Designing a minibinder for mannose-6-phosphate isomerase

The target is a cupin-superfamily mannose-6-phosphate isomerase from Alphaproteobacteria.

Target sequence: MPVEAISLVAKHALFDDVWAPKRVAKLDNYEVKLAKGTGSFDWHAHLDADELFLVTRGNLRIEIEEQLPVILGPGELCVIPKGVRHRPVCLTDEVHLMLLEKAGIVNTGDNPDSDLTQTIEDL

Starting binder: GDKILNKKERKKLAMKLISKLFDEFKDDPYLVKVMHDPEFLKKLRKKYKKAKKAETESEAEKYIDQMRELLREQLEKAAKQ

Structure prediction before any mutation:
Amino acid sequence: MPVEAISLVAKHALFDDVWAPKRVAKLDNYEVKLAKGTGSFDWHAHLDADELFLVTRGNLRIEIEEQLPVILGPGELCVIPKGVRHRPVCLTDEVHLMLLEKAGIVNTGDNPDSDLTQTIEDL
Amino acid sequence: GDKILNKKERKKLAMKLISKLFDEFKDDPYLVKVMHDPEFLKKLRKKYKKAKKAETESEAEKYIDQMRELLREQLEKAAKQ
């Protein structure tokens, strides 16, 4: 299989869904996913997996249980450790995200019956 | 107010107050910058720790007000640079 570059900007242009992560690459047992956000997501935690959030457009506040929120602008990232409950809140009308996490992670985490739960689409 | 809060109530209140506090500043263009300053974050964490331990809503709000002033001052400072 040829090695090809992936443009996050180009991949984000392919969808308008919010809070619906799309898989764009795999790295071992991790998946590189893209998402768009508006408003806020639900409180959730991933019990067995860390989750990396990288902002590519807009500004994101991540509310974290028992801690100050983390605030990310474009080009900034943080890693939410397994078991840590958190809630993404968009500070701009739209936020573009890259996520890195183990395969098989549900976007709503320990809250899989949430209205925001999505099946992961390949892009 | 003046009600003594149990542990579960203190946690819910603190989370609510911190969310409301940061909503007040969501449109400030320097918010991202100031929230990456380690020395400023240290000051905010100390105040938030006191807010989380507050026994009443009034006490929790006192510490949140102090955090608001710290944020306002730091954002004004950033805007002048």

Every structure and binding outcome described here comes from computational prediction, not from measurement.

Round 1. Problem: What does M15Q/K26A do to the starting binder? Solution: It is predicted to strengthen binding. On the binder's first helix, Gln15 keeps methionine's contact with target Trp43 but loses the one with Glu65. Ala26, in a loop, only grazes the target, as lysine does. These contacts don't explain the gain, but both substitutions carry forward into the best design so far.

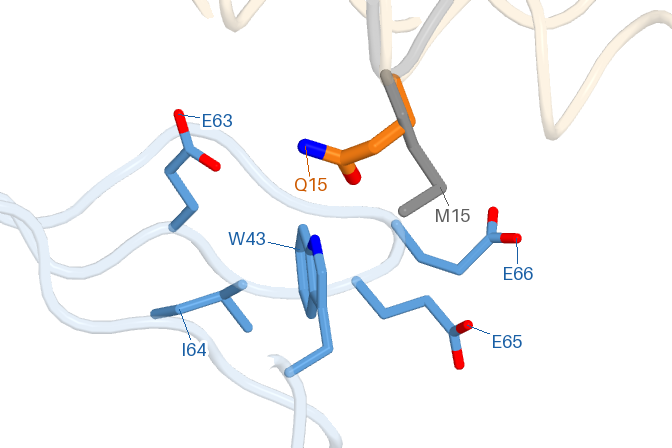
M15Q beside target Trp43 and Glu65, with the old side chain gray, the new one orange and target residues blue. Dashes in these pictures mark polar contacts in a single prediction; the description keeps to bonds found in a majority of the models.

Round 2. Problem: How does Q15G/I18A/R45V compare with that design? Solution: It is much less likely to bind, by the model, which finds no reliable placement for it, so it is dropped. Before the change, Gln15 rests against target Trp43, while Ile18 and Arg45 meet target Leu68. Shortening all three probably removes useful packing, and glycine may loosen the helix.

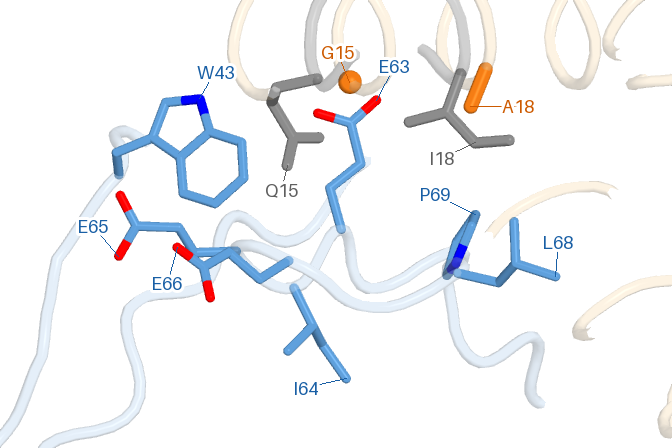
Q15G and I18A near target Trp43, Leu68 and Pro69.

Round 3. Problem: What follows from K11Q/L31F? Solution: The pair is predicted to weaken binding greatly. Lys11's salt bridge to target Glu66 becomes a hydrogen bond. On the second helix, Phe31 keeps target Ile71 and reaches Leu91, while binder Phe22 loses its backbone hydrogen bond to target Arg61. Either the missing charge or the added bulk could be responsible.

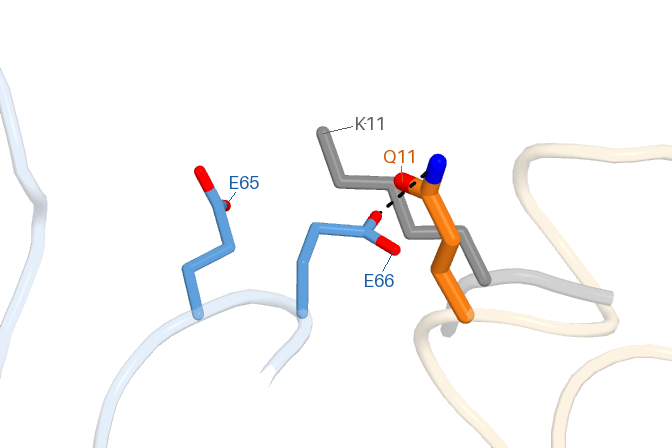
K11Q next to target Glu65 and Glu66.

Round 4. Problem: How does the binder fare with F22E/L44V/K52N? Solution: These substitutions are predicted to be very damaging, and no dependable complex emerges. Phe22 ordinarily lies against target Arg61, Pro69 and Ile71, with Leu44 on target Leu68 and Lys52 on target Glu66. Putting a carboxylate on the ring's largely nonpolar site is a plausible cause, though it is not isolated.

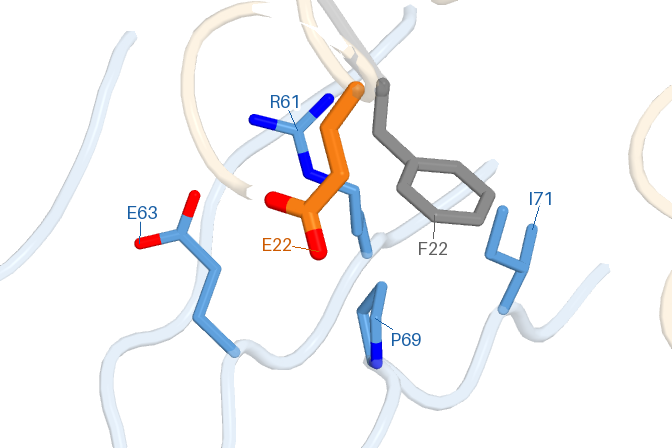
F22E laid onto the earlier design's pose, near target Arg61, Pro69 and Ile71.

Round 5. Problem: What is the effect of Q15I/H36T/R45T? Solution: The model makes this variant less likely to bind. Ile15 touches target Trp43 just as glutamine does. Thr36, however, loses histidine's hydrogen bond to target Glu76, and Thr45 scarcely reaches target Leu68, where arginine packs. The threonines may be too short, and new contacts elsewhere apparently do not compensate.

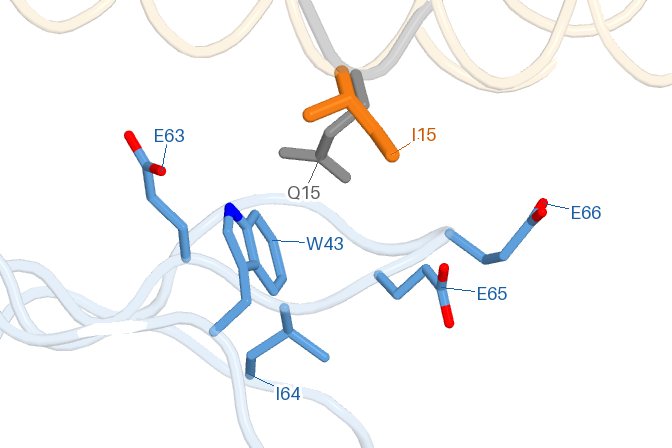
Q15I with target Trp43 and Glu63 through Glu66.

Round 6. Problem: Where does Q15K/A26M/L44Y lead? Solution: It is predicted to weaken binding sharply. Lys15 keeps target Trp43 and adds a salt bridge to Glu65, Met26 settles against target Leu91, and Tyr44 retains leucine's contact with target Leu68. The contacts look richer and leave the result unexplained.

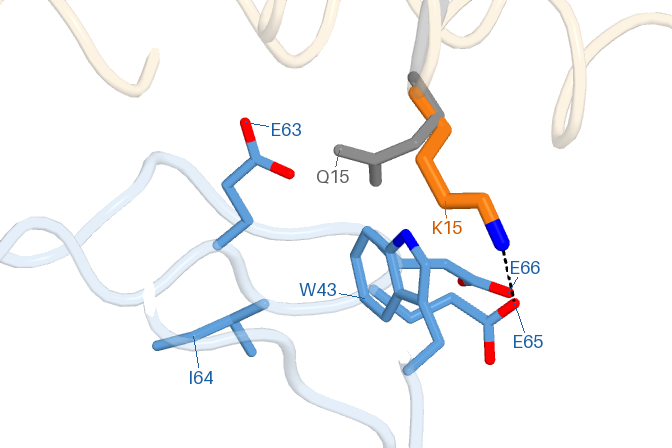
Q15K beside target Trp43 and Glu65.

Round 7. Problem: Does F22Y/V32I help or hurt? Solution: It is predicted to be damaging. Tyr22 covers the same target residues as phenylalanine but lacks the backbone hydrogen bond to Arg61. Ile32 keeps valine's contacts with target Asn59 and Ile71, while binder Met35 loses its hold on Ile71. Even small additions may disturb the fit here.

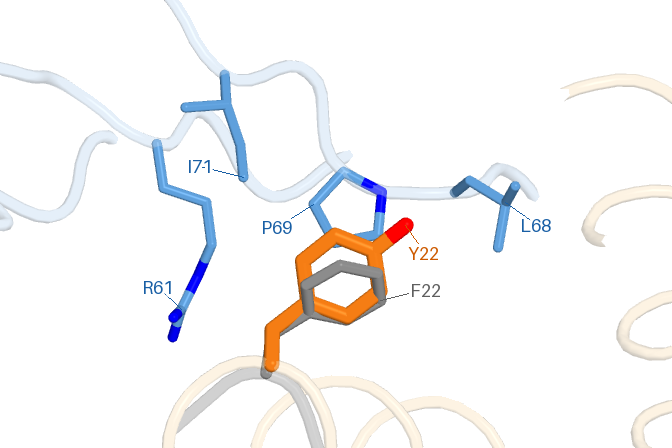
F22Y among target Arg61, Pro69 and Ile71.

Round 8. Problem: What happens with I18E/F22R? Solution: By the model, the variant is far less likely to bind, and its position on the target is uncertain. Charges replace the nonpolar side chains that cover target Leu68, Pro69 and Ile71. Burying them is probably costly, and Arg22 may also repel target Arg61.

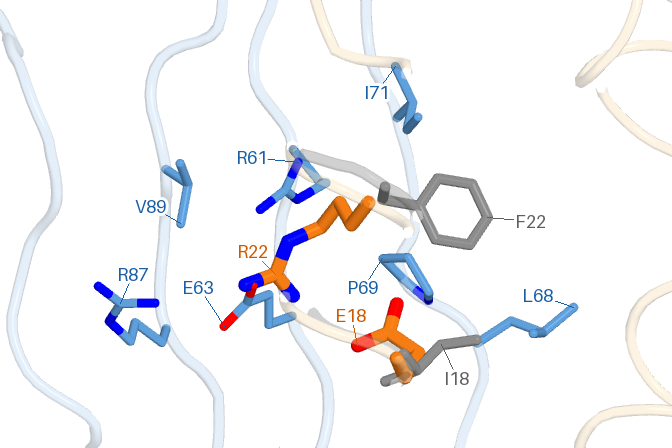
F22R and I18E laid onto the earlier design's pose, near target Arg61, Leu68, Pro69 and Ile71.

Round 9. Problem: How does F22V/A26L/L31A perform? Solution: It is predicted to be severely damaging, with no trustworthy bound arrangement. Binder Phe22 and Leu31 both normally press on target Ile71. Shrinking them together likely hollows out that patch, and a larger residue at peripheral position 26 does not rescue it.

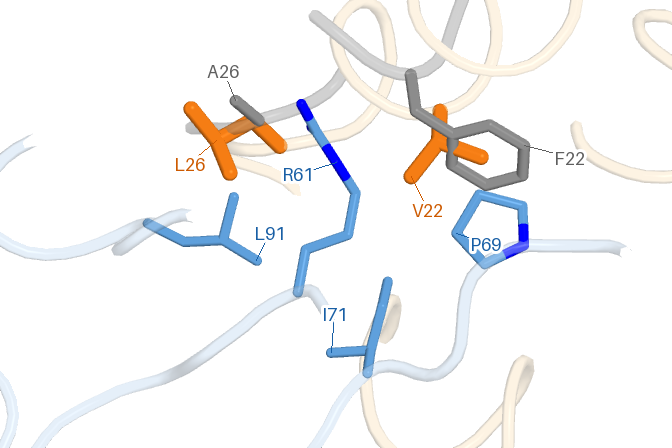
F22V and A26L with target Arg61, Ile71 and Leu91.

Round 10. Problem: What comes of D23Y/L44Y/R45M? Solution: Binding is predicted to weaken greatly, and the model cannot place the binder with confidence. Tyrosine removes the charge that pairs Asp23 with target Arg61, while the other substitutions alter third-helix side chains that meet target Leu68. Their separate effects are unknown.

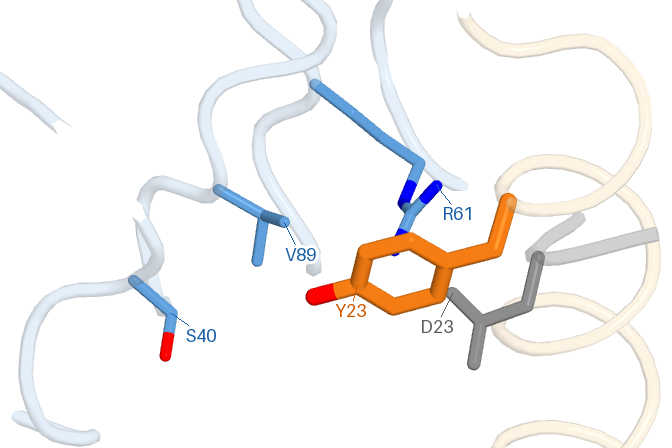
D23Y near target Ser40, Arg61 and Val89.

Round 11. Problem: What does the model make of N6S/A26P/V32A? Solution: The set is predicted to be tolerated, but brings no clear gain and is not kept. Binder position 6 has no lasting target contact, and position 26 still only brushes target Leu91. Ala32 gives up valine's packing against target Asn59 and Ile71, and binder Phe22 also leaves Ile71, suggesting some slack in these contacts.

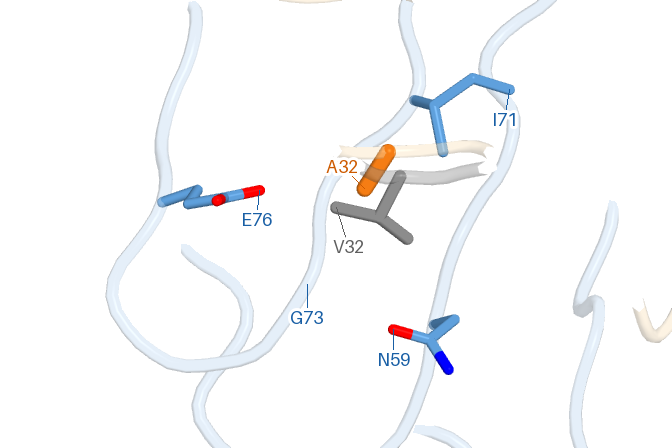
V32A beside target Asn59, Ile71 and Glu76.

Round 12. Problem: How does F22Y/V32Y turn out? Solution: It is much less likely to bind, according to the model. Tyr22 again lacks the backbone hydrogen bond to target Arg61. Tyr32 trades target Asn59 and Ile71 for Gly73 and a hydrogen bond to Glu76. The drop exceeds that with F22Y/V32I, suggesting that a ring suits position 32 poorly, at least alongside Tyr22.

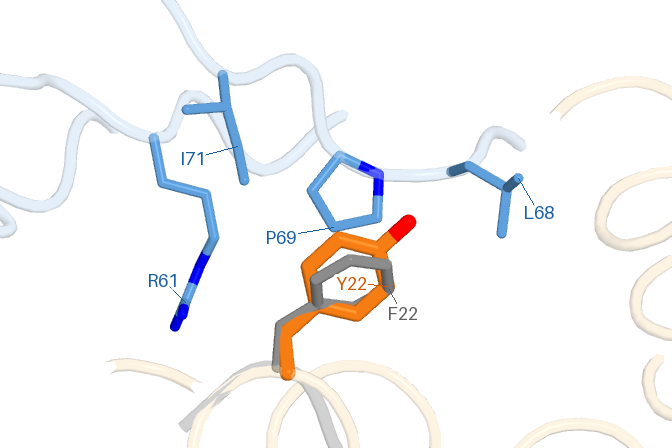
F22Y with target Arg61, Leu68, Pro69 and Ile71.

Round 13. Problem: What results from S19A/D23Q/K52A? Solution: The combination is predicted to weaken binding substantially. Ala19 loses serine's hydrogen bond to target Glu63, Gln23 reduces the salt bridge with target Arg61 to a hydrogen bond, and Ala52 lets go of target Glu66. Binder Gln15 and Tyr48 pick up contacts with Glu66, apparently too little to offset the polar losses.

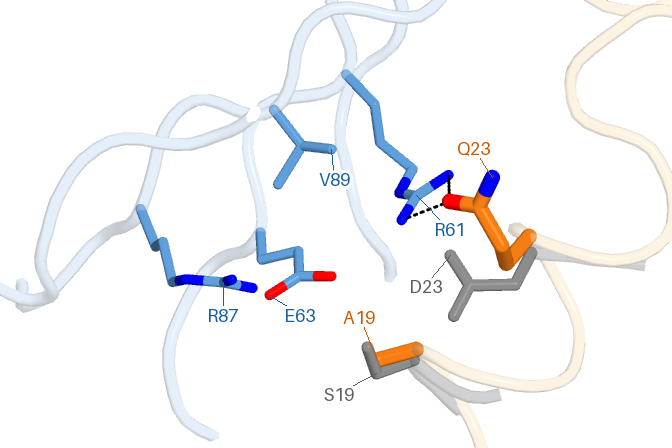
S19A and D23Q near target Arg61 and Glu63.

Round 14. Problem: Which way does S19D/Y48L move the design? Solution: It is predicted to be damaging. Asp19 replaces serine's hydrogen bond with a negative charge beside target Glu63, and binder Asp23 now lies near that glutamate too, so repulsion is plausible. Leu48 keeps tyrosine's contacts with target Gln67 and Leu68, although binder Ile18 comes away from Leu68.

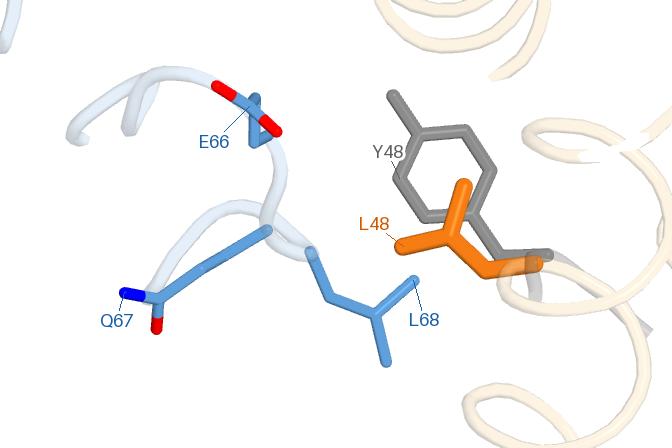
Y48L beside target Glu66, Gln67 and Leu68.

Round 15. Problem: How does the binder respond to I18L/Y48F/K52M? Solution: This set is predicted to be advantageous, and all three substitutions join the best design so far. Leu18 extends from target Leu68 to Pro69, and Phe48 adds target Glu66 to Gln67 and Leu68. Met52 still touches Glu66 but loses lysine's hydrogen bond to its backbone. Binder Gln15 now bonds to that backbone, and binder His36 to the backbone of target Ile71. Closer nonpolar packing may explain the gain, though no single substitution can be credited.

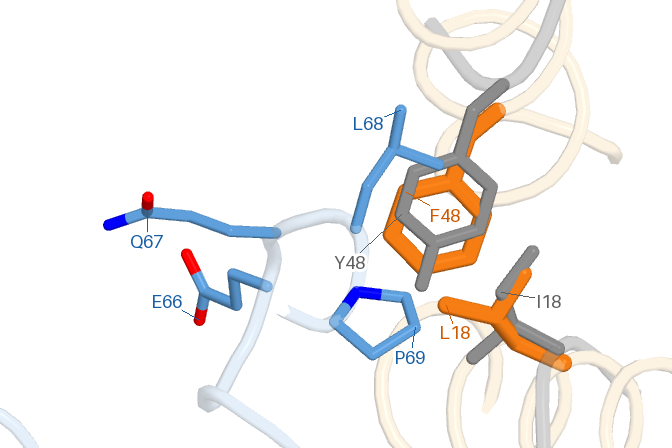
Y48F and I18L along target Glu66, Gln67, Leu68 and Pro69.

Round 16. Problem: What does S19K/A26W/F48N do to the updated design? Solution: It makes binding far less likely, by the model. Lys19 loses the hydrogen bond to target Glu63 and brings a positive charge near target Arg61. Of phenylalanine's target partners, Asn48 keeps only Leu68. Repulsion and lost packing probably outweigh Trp26's firmer contact with target Leu91.

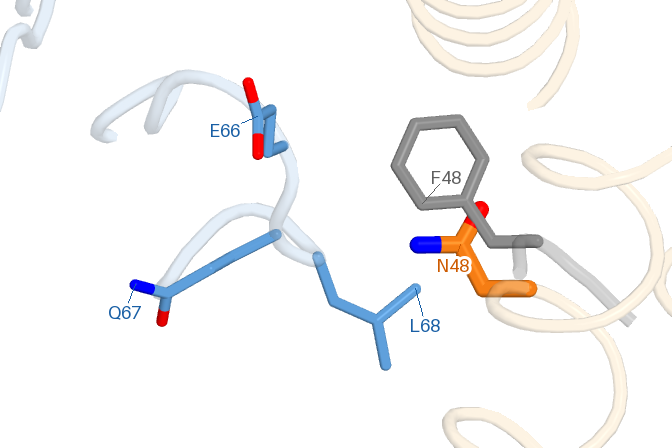
F48N next to target Glu66, Gln67 and Leu68.

Round 17. Problem: What is the outcome of D23Q/M35I? Solution: The pair is predicted to weaken binding markedly. Gln23 again offers target Arg61 a hydrogen bond in place of a salt bridge. Ile35 stays on target Ile71, but binder Phe22 and His36 lose their hydrogen bonds to target Arg61 and Glu76. The missing charge is a recurring suspect, although branched isoleucine could also shift the second helix.

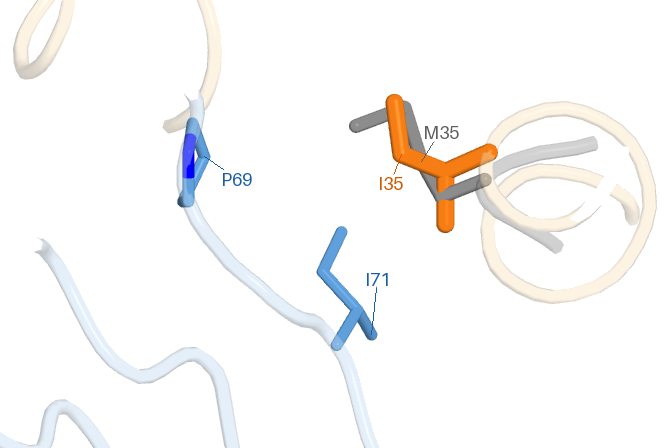
M35I near target Pro69 and Ile71.

Round 18. Problem: How does V32T/F48R compare? Solution: It is predicted to be highly damaging. Thr32 only skims target Asn59 and Ile71, while Arg48 keeps phenylalanine's partners and adds a hydrogen bond to the backbone of target Glu66. Similar loosening at position 32 is tolerated in round 11, so the contacts give no clear explanation. Partly burying polar groups may be the cost.

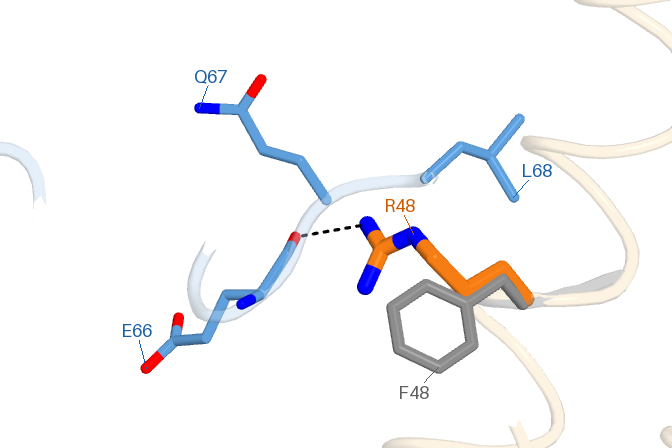
F48R with target Glu66, Gln67 and Leu68.

Round 19. Problem: What does K11R/L18Y/D23G bring? Solution: The variant is far less likely to bind, by the model. Arg11 moves the salt bridge from target Glu66 to Glu65. Tyr18 leaves target Leu68 for Glu63 and the Ile64 backbone, and Gly23 forfeits the salt bridge to target Arg61. Binder Gln15 and His36 also lose their bonds to the target backbone, suggesting a wider disturbance.

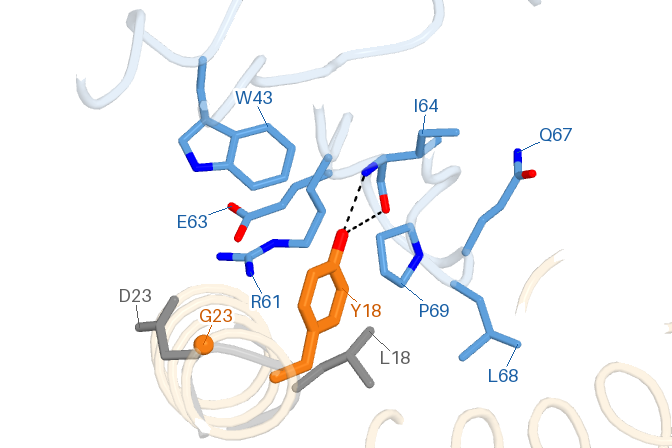
L18Y and D23G near target Arg61, Glu63, Ile64 and Leu68.

The best design overall comes from round 15: GDKILNKKERKKLAQKLLSKLFDEFADDPYLVKVMHDPEFLKKLRKKFKKAMKAETESEAEKYIDQMRELLREQLEKAAKQ

It carries M15Q/I18L/K26A/Y48F/K52M, has a confidently modelled interface, and is predicted to be far more likely to bind than the starting binder.

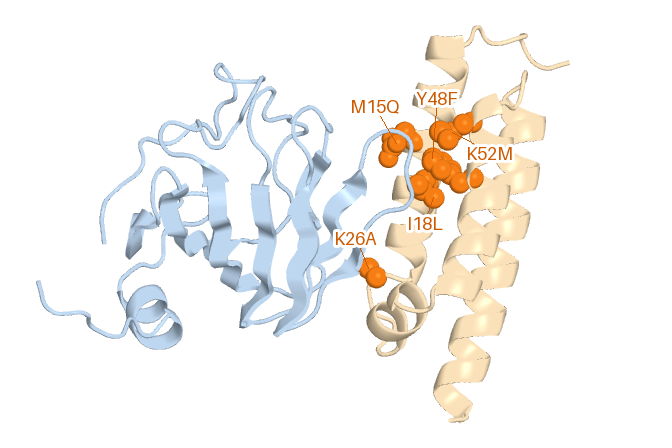
The final complex, with the target pale blue, the binder pale orange and side chains that differ from the start as orange spheres.

For this target, the predictions favor a nonpolar surface over Leu68, Pro69 and Ile71. Binder Leu18, Leu44 and Phe48 gather around target Leu68, with Met52 nearby on target Glu66. Binder Phe22 spans target Arg61, Pro69 and Ile71, joined at Ile71 by binder Leu31, Val32 and Met35. Every variant that replaces Phe22 fares worse, even with tyrosine, though each includes other substitutions.

Around that core, the predictions favor matched polar partners: positive Lys11 for target Glu66, negative Asp23 for target Arg61, and small, neutral Ser19 for target Glu63. Binder Gln15 meets target Trp43 and the Glu66 backbone, while binder His36 hydrogen-bonds to target Glu76 and the Ile71 backbone.

They argue against charges at binder positions 18, 19, 22 and 48, against removing the charge at 23, and against shrinking several core side chains together. Small residues appear sufficient at 26 and 32, and variants with aromatic rings at 31, 32 or 44 do poorly. Extra contacts alone are no guarantee of better predicted binding.